Designing a minibinder against 3-dehydroquinate dehydratase

The target is 3-dehydroquinate dehydratase, an enzyme of the shikimate pathway, and the binder is an 84-residue helical miniprotein.

Target sequence: MPRNRVEIMHGVNLDQLGRRDPGHYGSLTLAQLERAIGDFGHALGLTTRFFQTNHEGRFVEHLHTLDGVADAIVLNPGAWTHYAWAIRDALEIAALPAVEVHLSDVASREEWRQVSVIRDLCVETVSGQGVDGYRVALERIRRELSA

Starting binder: MSEVIKELKKRARELIKKYGLEDDEEFYMFKRGVLEVENMTDLKWFIITGKNKDYHFSKEGMKAMEEILKLAEEAYKELEKEAQ

Structure prediction before any mutation:
């Protein structure tokens, strides 16, 4: 079977898109973002499914479920990116190809946002490209799954 | 595609219509997700991803989602029996 199943995971506060500062996060709602990502995936021959939670434990446990049902992960954990070592460990346990995405340019914001506890487990990090960053992530995933 | 999966999709479309969700923006990707199921692995993935996440649907969307996930779980059990 071709590997084409990509789990798109969004973490803390990503359910509030469209109500936050648009200068950092754009004006799209999470539903609109998911639709755009799904369309990017379809154009690349990838099937996407979407998981968002504000509960760190659910994010961790969901990562535990993905081996055998998904082939790759694209994740934006929100602020957990910078501090949640439990999520890092869960991502390592899942052992799937992963790309991390940030909607805002984290390098231009507060210094603590420049740290990612998951970066070295990801084949690429995409930041500051807004919604298009997910297209870039999915193109990298396609290459990774085709190799 | 198995007849079990075809029936699941038919029932899901009926529920989506019953609850008035055909054009609901918040529900769109859940609808697309169930209708894209083609095999037992897709179905397991749909169920796993759909169960413990945070949902922000309307009251009607929440009811439809719960009923569709229940139907999906029932379909998965039926396919497991057929595979034995």
């Amino acid at each position: 079977m071709p590997r084409n199943r990509v789990e798109i995971m969004h973490g803390v506060n990503l359910d509030q898109l469209g109500r936050r500062d648009p200068g950092h996060y754009g004006s799209l709602t999470l539903a609109q973002l998911e639709r755009a990502i799904g369309d990017f995936g379809h154009a690349l021959g990838l099937t996407t499914r979407f998981f968002q939670t504000n509960h760190e434990g659910r994010f961790v446990e969901h990562l535990h479920t993905l081996d055998g049902v998904a082939d790759a992960i694209v994740l934006n954990p929100g602020a957990w990116t910078h501090y949640a070592w439990a999520i890092r460990d869960a991502l390592e346990i899942a052992a799937l190809p992963a790309v991390e995405v940030h909607l805002s340019d984290v390098a231009s914001r507060e210094e603590w946002r420049q740290v990612s506890v998951i970066r070295d487990l990801c084949v690429e990090t995409v930041s500051g490209q807004g919604v298009d960053g997910y297209r870039v992530a999915l193109e990298r995933i396609r290459r990774e799954l085709s190799a | 595609m198995s007849e079990v999966i075809k029936e699941l999709k038919k029932r899901a479309r009926e529920l989506i219509k019953k609850y008035g969700l055909e054009d609901d923006e918040e529900f769109y990707m859940f609808k697309r997700g169930v209708l894209e199921v083609e095999n037992m692995t897709d179905l397991k993935w749909f169920i796993i991803t759909g169960k413990n996440k945070d949902y922000h649907f309307s009251k009607e969307g929440m009811k439809a989602m719960e009923e569709i996930l229940k139907l999906a779980e029932e379909a998965y059990k039926e396919l497991e029996k057929e595979a034995q």

The site centers on two target strands, Arg5 to Glu7 and Thr47 to Thr53. On one side is a helix carrying Glu34, Arg35 and Asp39; on the other are a helix carrying Arg58, His62 and Thr65 and a loop containing Val69. The binder covers this surface with its second and third helices and the loop that follows them.

Nothing here is measured: the structures are models, and each effect on binding is a computed judgment of the modelled interface. Every mutant is built on and compared with the template, meaning the best design so far, and mutations are always in the binder.

1. Asn52Ser, in the third helix, lowers predicted affinity. Asn52 only grazes target Phe51 and Arg58, whereas serine rests against Phe51 and hydrogen bonds to target His62. Nearby, however, binder Lys53 and Asp54 lose hydrogen bonds to the target strand's backbone, and binder Thr49 stops packing against target Glu7. The local gain may not cover the disturbance around it.

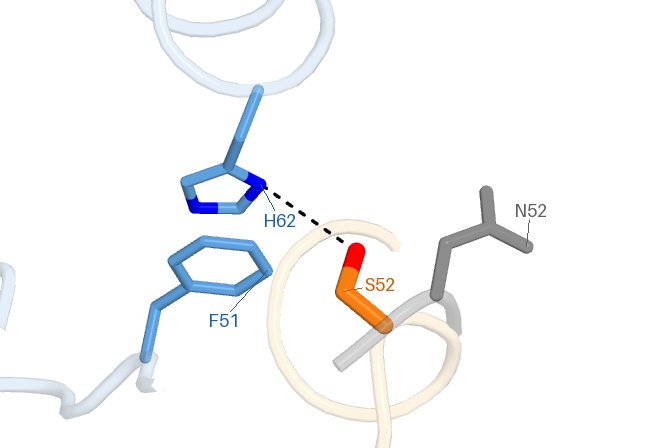
Asn52Ser beside target Phe51 and His62, with the old side chain in gray, the new one in orange and target residues in blue. Here and below, any dashes link polar atoms that lie close in one sampled model; a bond that most other predictions lack is treated as absent in the text.

2. With Glu25His and Trp45Phe together, predicted binding is much weaker. Glu25, in the second helix, hydrogen bonds to target Gln32, and histidine gives that up. Trp45, in the third helix, lies across target Arg5, Val6, Thr47, Thr48, Arg49 and Val69 and hydrogen bonds to Glu7. Phenylalanine keeps most of the packing but has no ring NH to donate, and binder Thr49 loses its own bond to Glu7 too. Either mutation could be responsible.

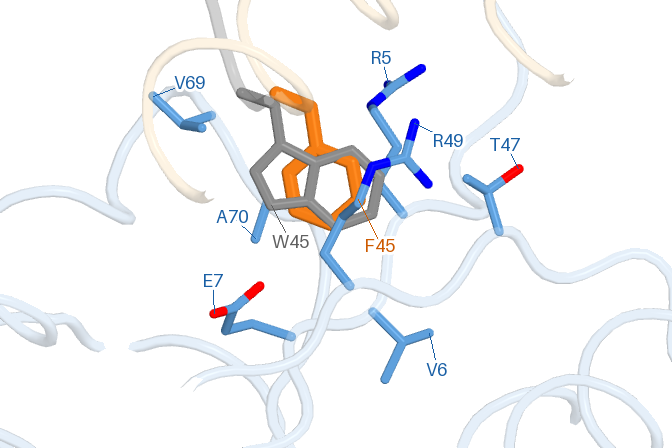
Trp45Phe among target Arg5, Val6, Glu7, Thr47, Arg49, Val69 and Ala70.

3. Glu25Met on its own is a poorer predicted binder. Methionine loses both the hydrogen bond and the packing with target Gln32, and merely brushes target Ala31 and Arg35. This edge of the site seems to suit a side chain that can pair with the glutamine's amide.

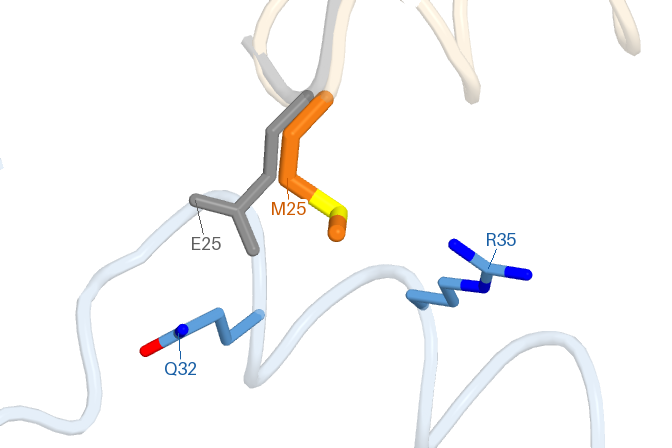
Glu25Met near target Gln32 and Arg35.

4. Combining Gly33Trp with Asn52Glu makes predicted affinity fall sharply. The model cannot place this mutant reliably, so there are no new contacts to read. In the template, Gly33 brings the second helix close enough for its backbone to hydrogen bond to target Arg49. Tryptophan plausibly has no room there, though the new charge at binder position 52 may also contribute.

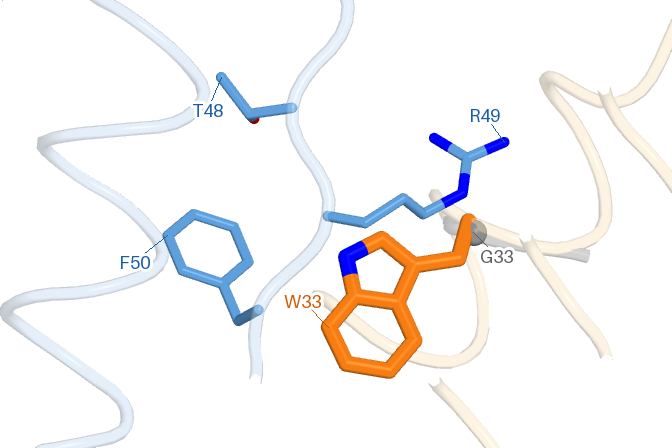
Gly33Trp with target Thr48, Arg49 and Phe50.

5. Predicted affinity decreases with Thr49Val. This third-helix threonine hydrogen bonds to target Glu7 and lies against Arg49 and Phe50. Valine is similar in shape but has a methyl in place of the hydroxyl, so the bond goes, leaving contact with target Arg49 and His62. Binder Asp54 also loses its hold on target Gln52 and Thr53. The likely lesson is that Glu7 needs a polar partner.

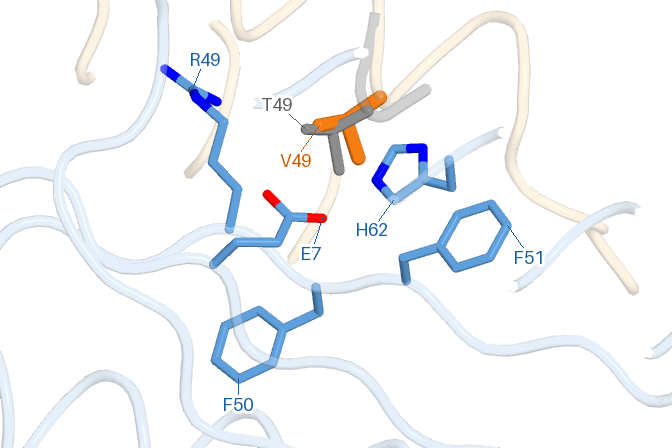
Thr49Val among target Glu7, Arg49, Phe50, Phe51 and His62.

6. Trp45Glu is a far poorer predicted binder, and its position on the target becomes uncertain. Glutamate cannot cover the broad patch that the indole occupies, and it would bring a negative charge toward target Glu7, where tryptophan offers a hydrogen bond donor.

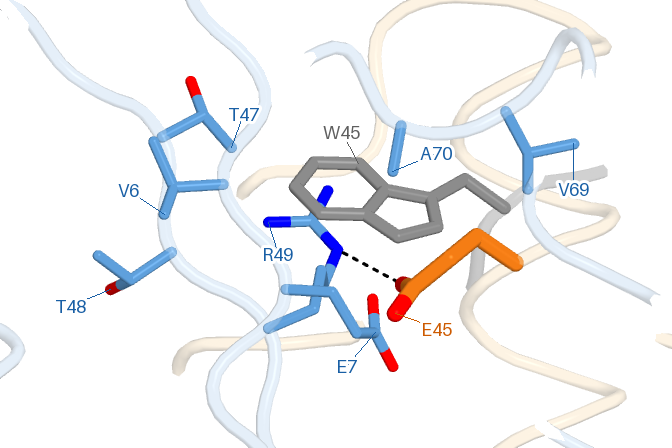
Trp45Glu with target Val6, Glu7, Thr47, Arg49, Val69 and Ala70.

7. Predicted binding weakens greatly with Phe46Asp, and no dependable pose emerges. Phe46, in the third helix, lies against target Arg49. An acid might look like a good partner for arginine, but the ring probably supplies a nonpolar face that aspartate cannot. Aspartate is also a poor helix former and may unsettle the binder itself.

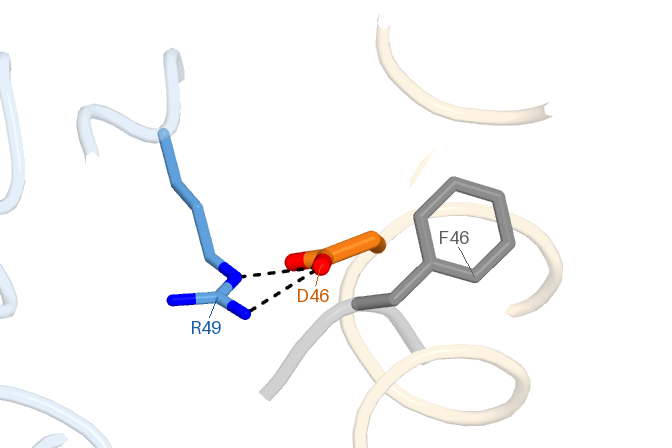
Phe46Asp with target Arg49.

8. Trp45Gln also brings a steep fall in predicted affinity, again without a trustworthy placement. Glutamine is neutral and can donate a hydrogen bond, so charge repulsion cannot be the whole explanation for the glutamate result. Both substitutions suggest that the target strands need the large, flat surface of the ring.

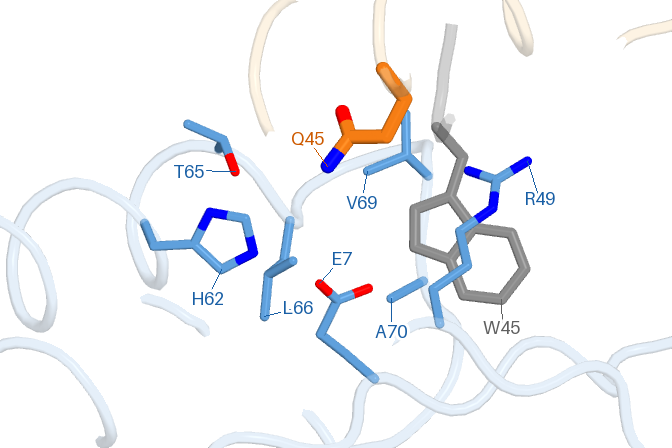
Trp45Gln with target Glu7, Arg49, His62, Thr65, Val69 and Ala70.

9. For Glu36Leu plus Asn52Gln, predicted affinity decreases greatly. Glu36, in the second helix, just reaches target Thr47, and leucine finds no lasting partner. The longer amide at position 52 contacts target Phe51 and hydrogen bonds to His62. Meanwhile, binder Arg32 loses its bonds to target Gly38 and Asp39, and binder Thr49 slips off target Arg49. The binder may be sitting differently, but neither mutation can be singled out.

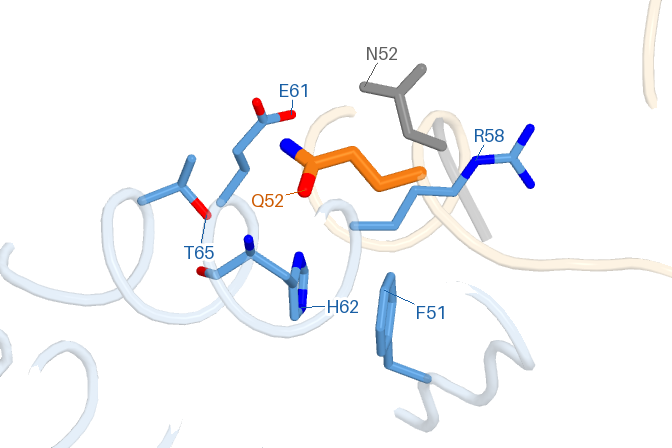
Asn52Gln among target Phe51, Arg58, Glu61, His62 and Thr65.

10. Met29Arg, in the second helix, weakens predicted binding. Methionine lies against target Glu34, Arg35 and Phe50. Arginine forms a salt bridge with Glu34 but leaves the other residues, while binder Glu25, Phe46 and Thr49 each lose packing. In this sequence context, the ion pair apparently does not repay the looser fit.

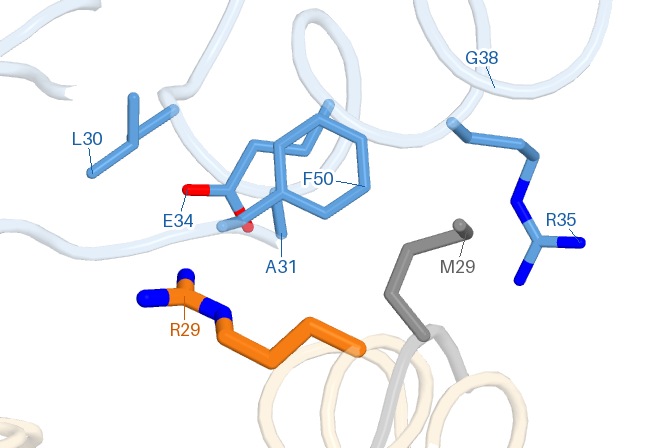
Met29Arg near target Leu30, Ala31, Glu34, Arg35, Gly38 and Phe50.

11. Predicted affinity falls when Glu26Val is paired with Asn52Met. Position 26, in the second helix, is at the fringe of the site with either side chain. Methionine adds contact with target Phe51, Arg58 and Glu61, while binder Glu25 loses its packing against target Gln32. These contacts do not clearly explain the decline.

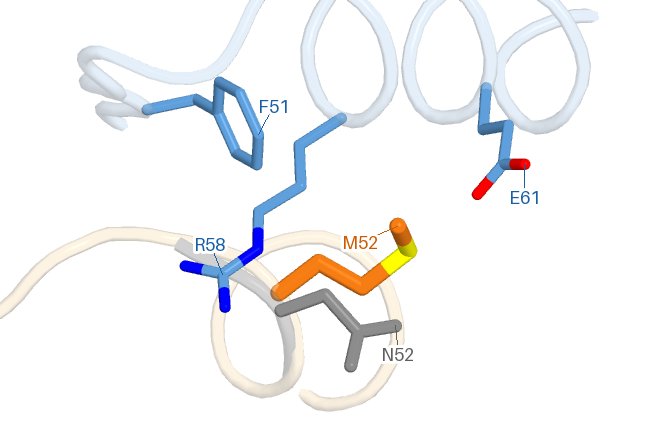
Asn52Met beside target Phe51, Arg58 and Glu61.

12. Glu25Leu with Gly33Ala gives much weaker predicted binding. Leucine still touches target Gln32 but cannot hydrogen bond to it. Alanine keeps the backbone bond to target Arg49 and adds packing there, yet binder Phe46 loses contact with that same arginine. Even a methyl group may crowd this spot, although the pair does not separate that effect from the loss of Glu25.

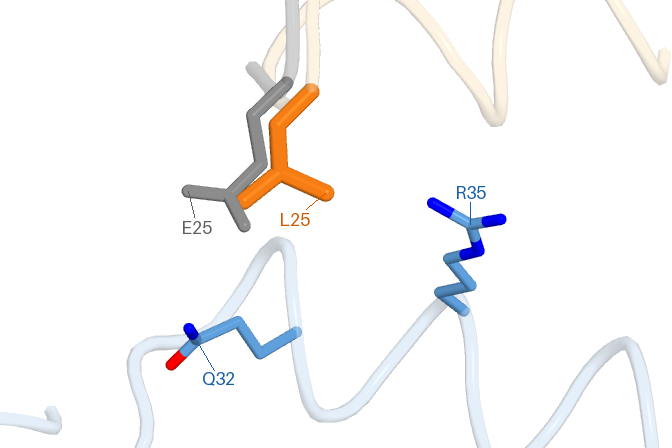
Glu25Leu near target Gln32 and Arg35.

13. Tyr55Arg, in the loop after the third helix, raises predicted affinity. Tyrosine has no consistent target partner, whereas arginine reaches target Glu34 and forms a salt bridge. The loop rearranges: binder Lys53 and Asp54 give up bonds to the target strand's backbone, Lys53 moves from target Phe51 to Arg58, and binder Asn52 bonds to the backbone of target Gln52. The gain probably comes from adding an ion pair at an otherwise idle position. This mutant becomes the template.

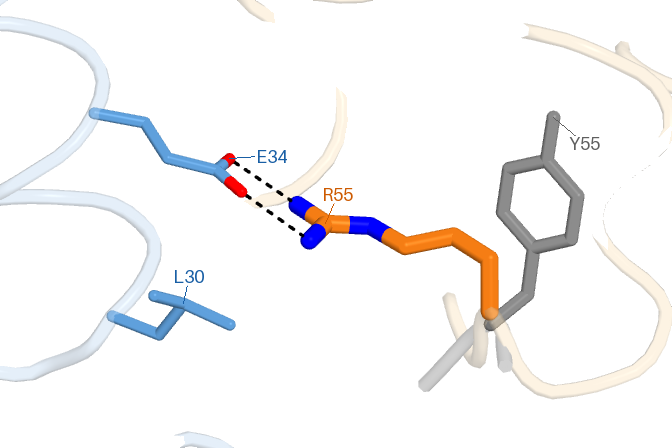
Tyr55Arg beside target Leu30 and Glu34.

14. Met29Ser leaves predicted affinity essentially unchanged. Serine loses methionine's contact with target Arg35, but stays against Glu34 and Phe50 and hydrogen bonds to Glu34. A long hydrophobic side chain seems dispensable here. The template keeps Met29 for now.

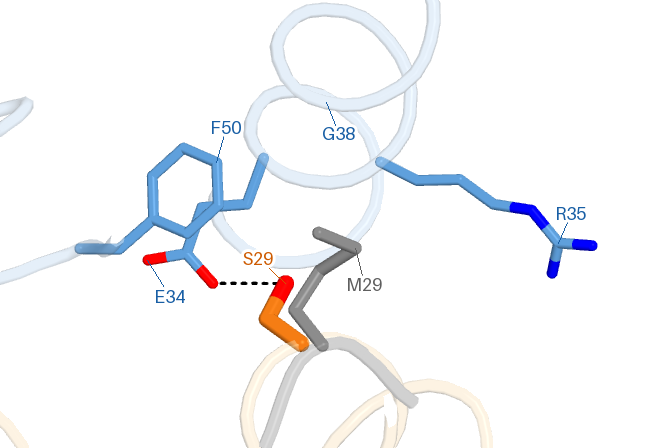
Met29Ser among target Glu34, Arg35, Gly38 and Phe50.

15. The combination of Asn39Phe and Phe46Leu is a poorer predicted binder. Asn39, in the loop before the third helix, skims target Met1 and Arg5, and phenylalanine settles against Met1. Leu46 keeps contact with target Arg49. However, binder Thr41 loses its packing and Asp42 its salt bridge with target Arg5. That may be the cost, though it cannot be assigned to either mutation.

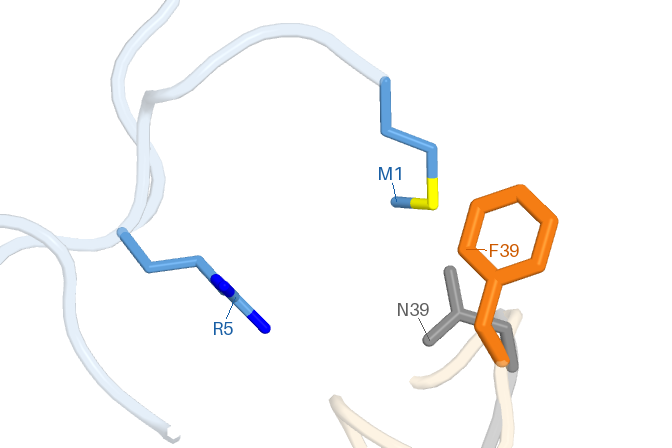
Asn39Phe near target Met1 and Arg5.

16. With Met29Arg and Arg32Glu, predicted binding is about the same. In the second helix, Arg32 hydrogen bonds to the backbone of target Gly38 and pairs with Asp39; glutamate does neither. Arg29 this time keeps methionine's contacts with target Glu34, Arg35 and Phe50 and adds a bond to the backbone of target Thr48. The gain may offset the loss, and arginine at position 29 evidently depends on its surroundings. Neither mutation is kept.

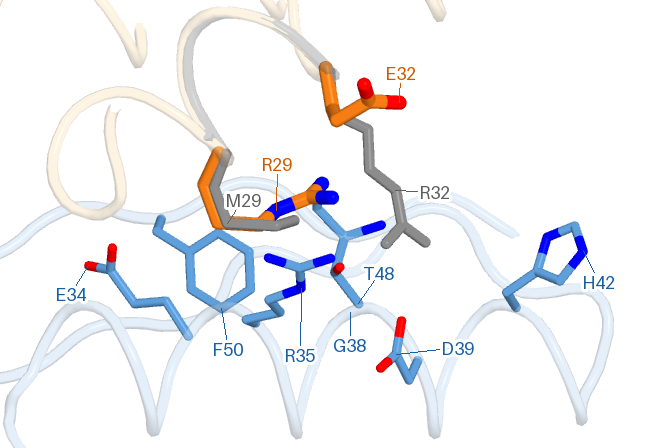
Met29Arg and Arg32Glu with target Glu34, Arg35, Gly38, Asp39, His42, Thr48 and Phe50.

17. Predicted affinity increases with Met29Ser and Lys53Asn. Ser29 rests against target Glu34 and Phe50. In the loop, Lys53 lies against target Arg58, like charge beside like, whereas asparagine hydrogen bonds to the backbone of target Phe50 and Gln52 and contacts Phe51. Binder Asn52 trades its bond to target Gln52 for bonds to Arg58 and His62. Since Met29Ser alone is neutral on this template, Lys53Asn is the likely source of the gain, its short amide suiting the strand's edge. Both mutations are kept.

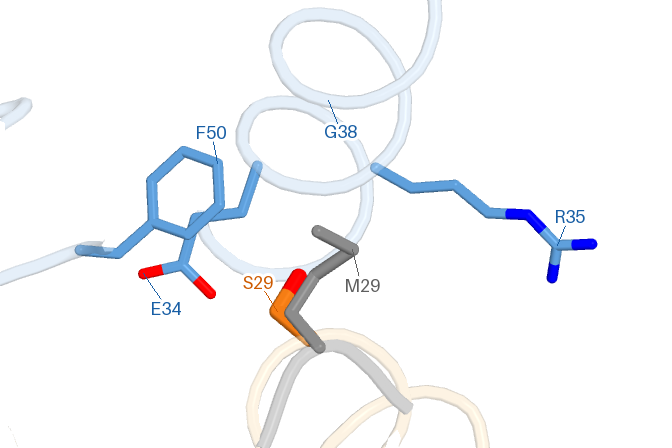
Met29Ser with target Glu34, Arg35, Gly38 and Phe50.

The best design overall carries Met29Ser, Lys53Asn and Tyr55Arg. Its predicted binding is much stronger than that of the starting binder, and its interface is modelled with confidence.

Final binder: MSEVIKELKKRARELIKKYGLEDDEEFYSFKRGVLEVENMTDLKWFIITGKNNDRHFSKEGMKAMEEILKLAEEAYKELEKEAQ

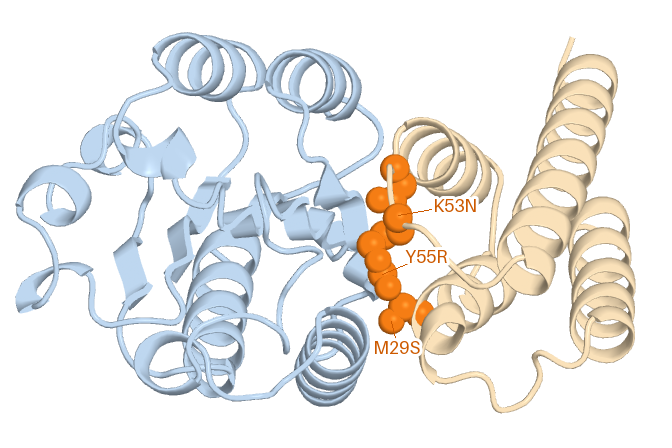
The final complex, with the target in pale blue, the binder in pale orange and the side chains that differ from the start as orange spheres.

The predictions favor a core with tryptophan at binder position 45, covering the target strands, and a hydroxyl at 49, both hydrogen bonding to target Glu7. Around target Arg49, they favor a hydrophobic residue at binder position 46 and probably glycine at 33, though the evidence on glycine comes only from double mutants. At the rim, the preferred chemistry is polar: binder Glu25 for target Gln32, binder Asp42 for target Arg5, and a loop of Asn52, Asn53, Asp54 and Arg55 that engages the target strand's backbone, His62, Arg58 and Glu34. Binder position 29 accepts methionine or serine, and the salt bridge from binder Arg32 can be spared in at least one context.

The predictions disfavor smaller polar residues in place of Trp45, an acid in place of Phe46, and nonpolar replacements for Glu25 or Thr49. They also caution against trusting a new contact by itself, since several mutants gain one while their neighbors lose hold of the target.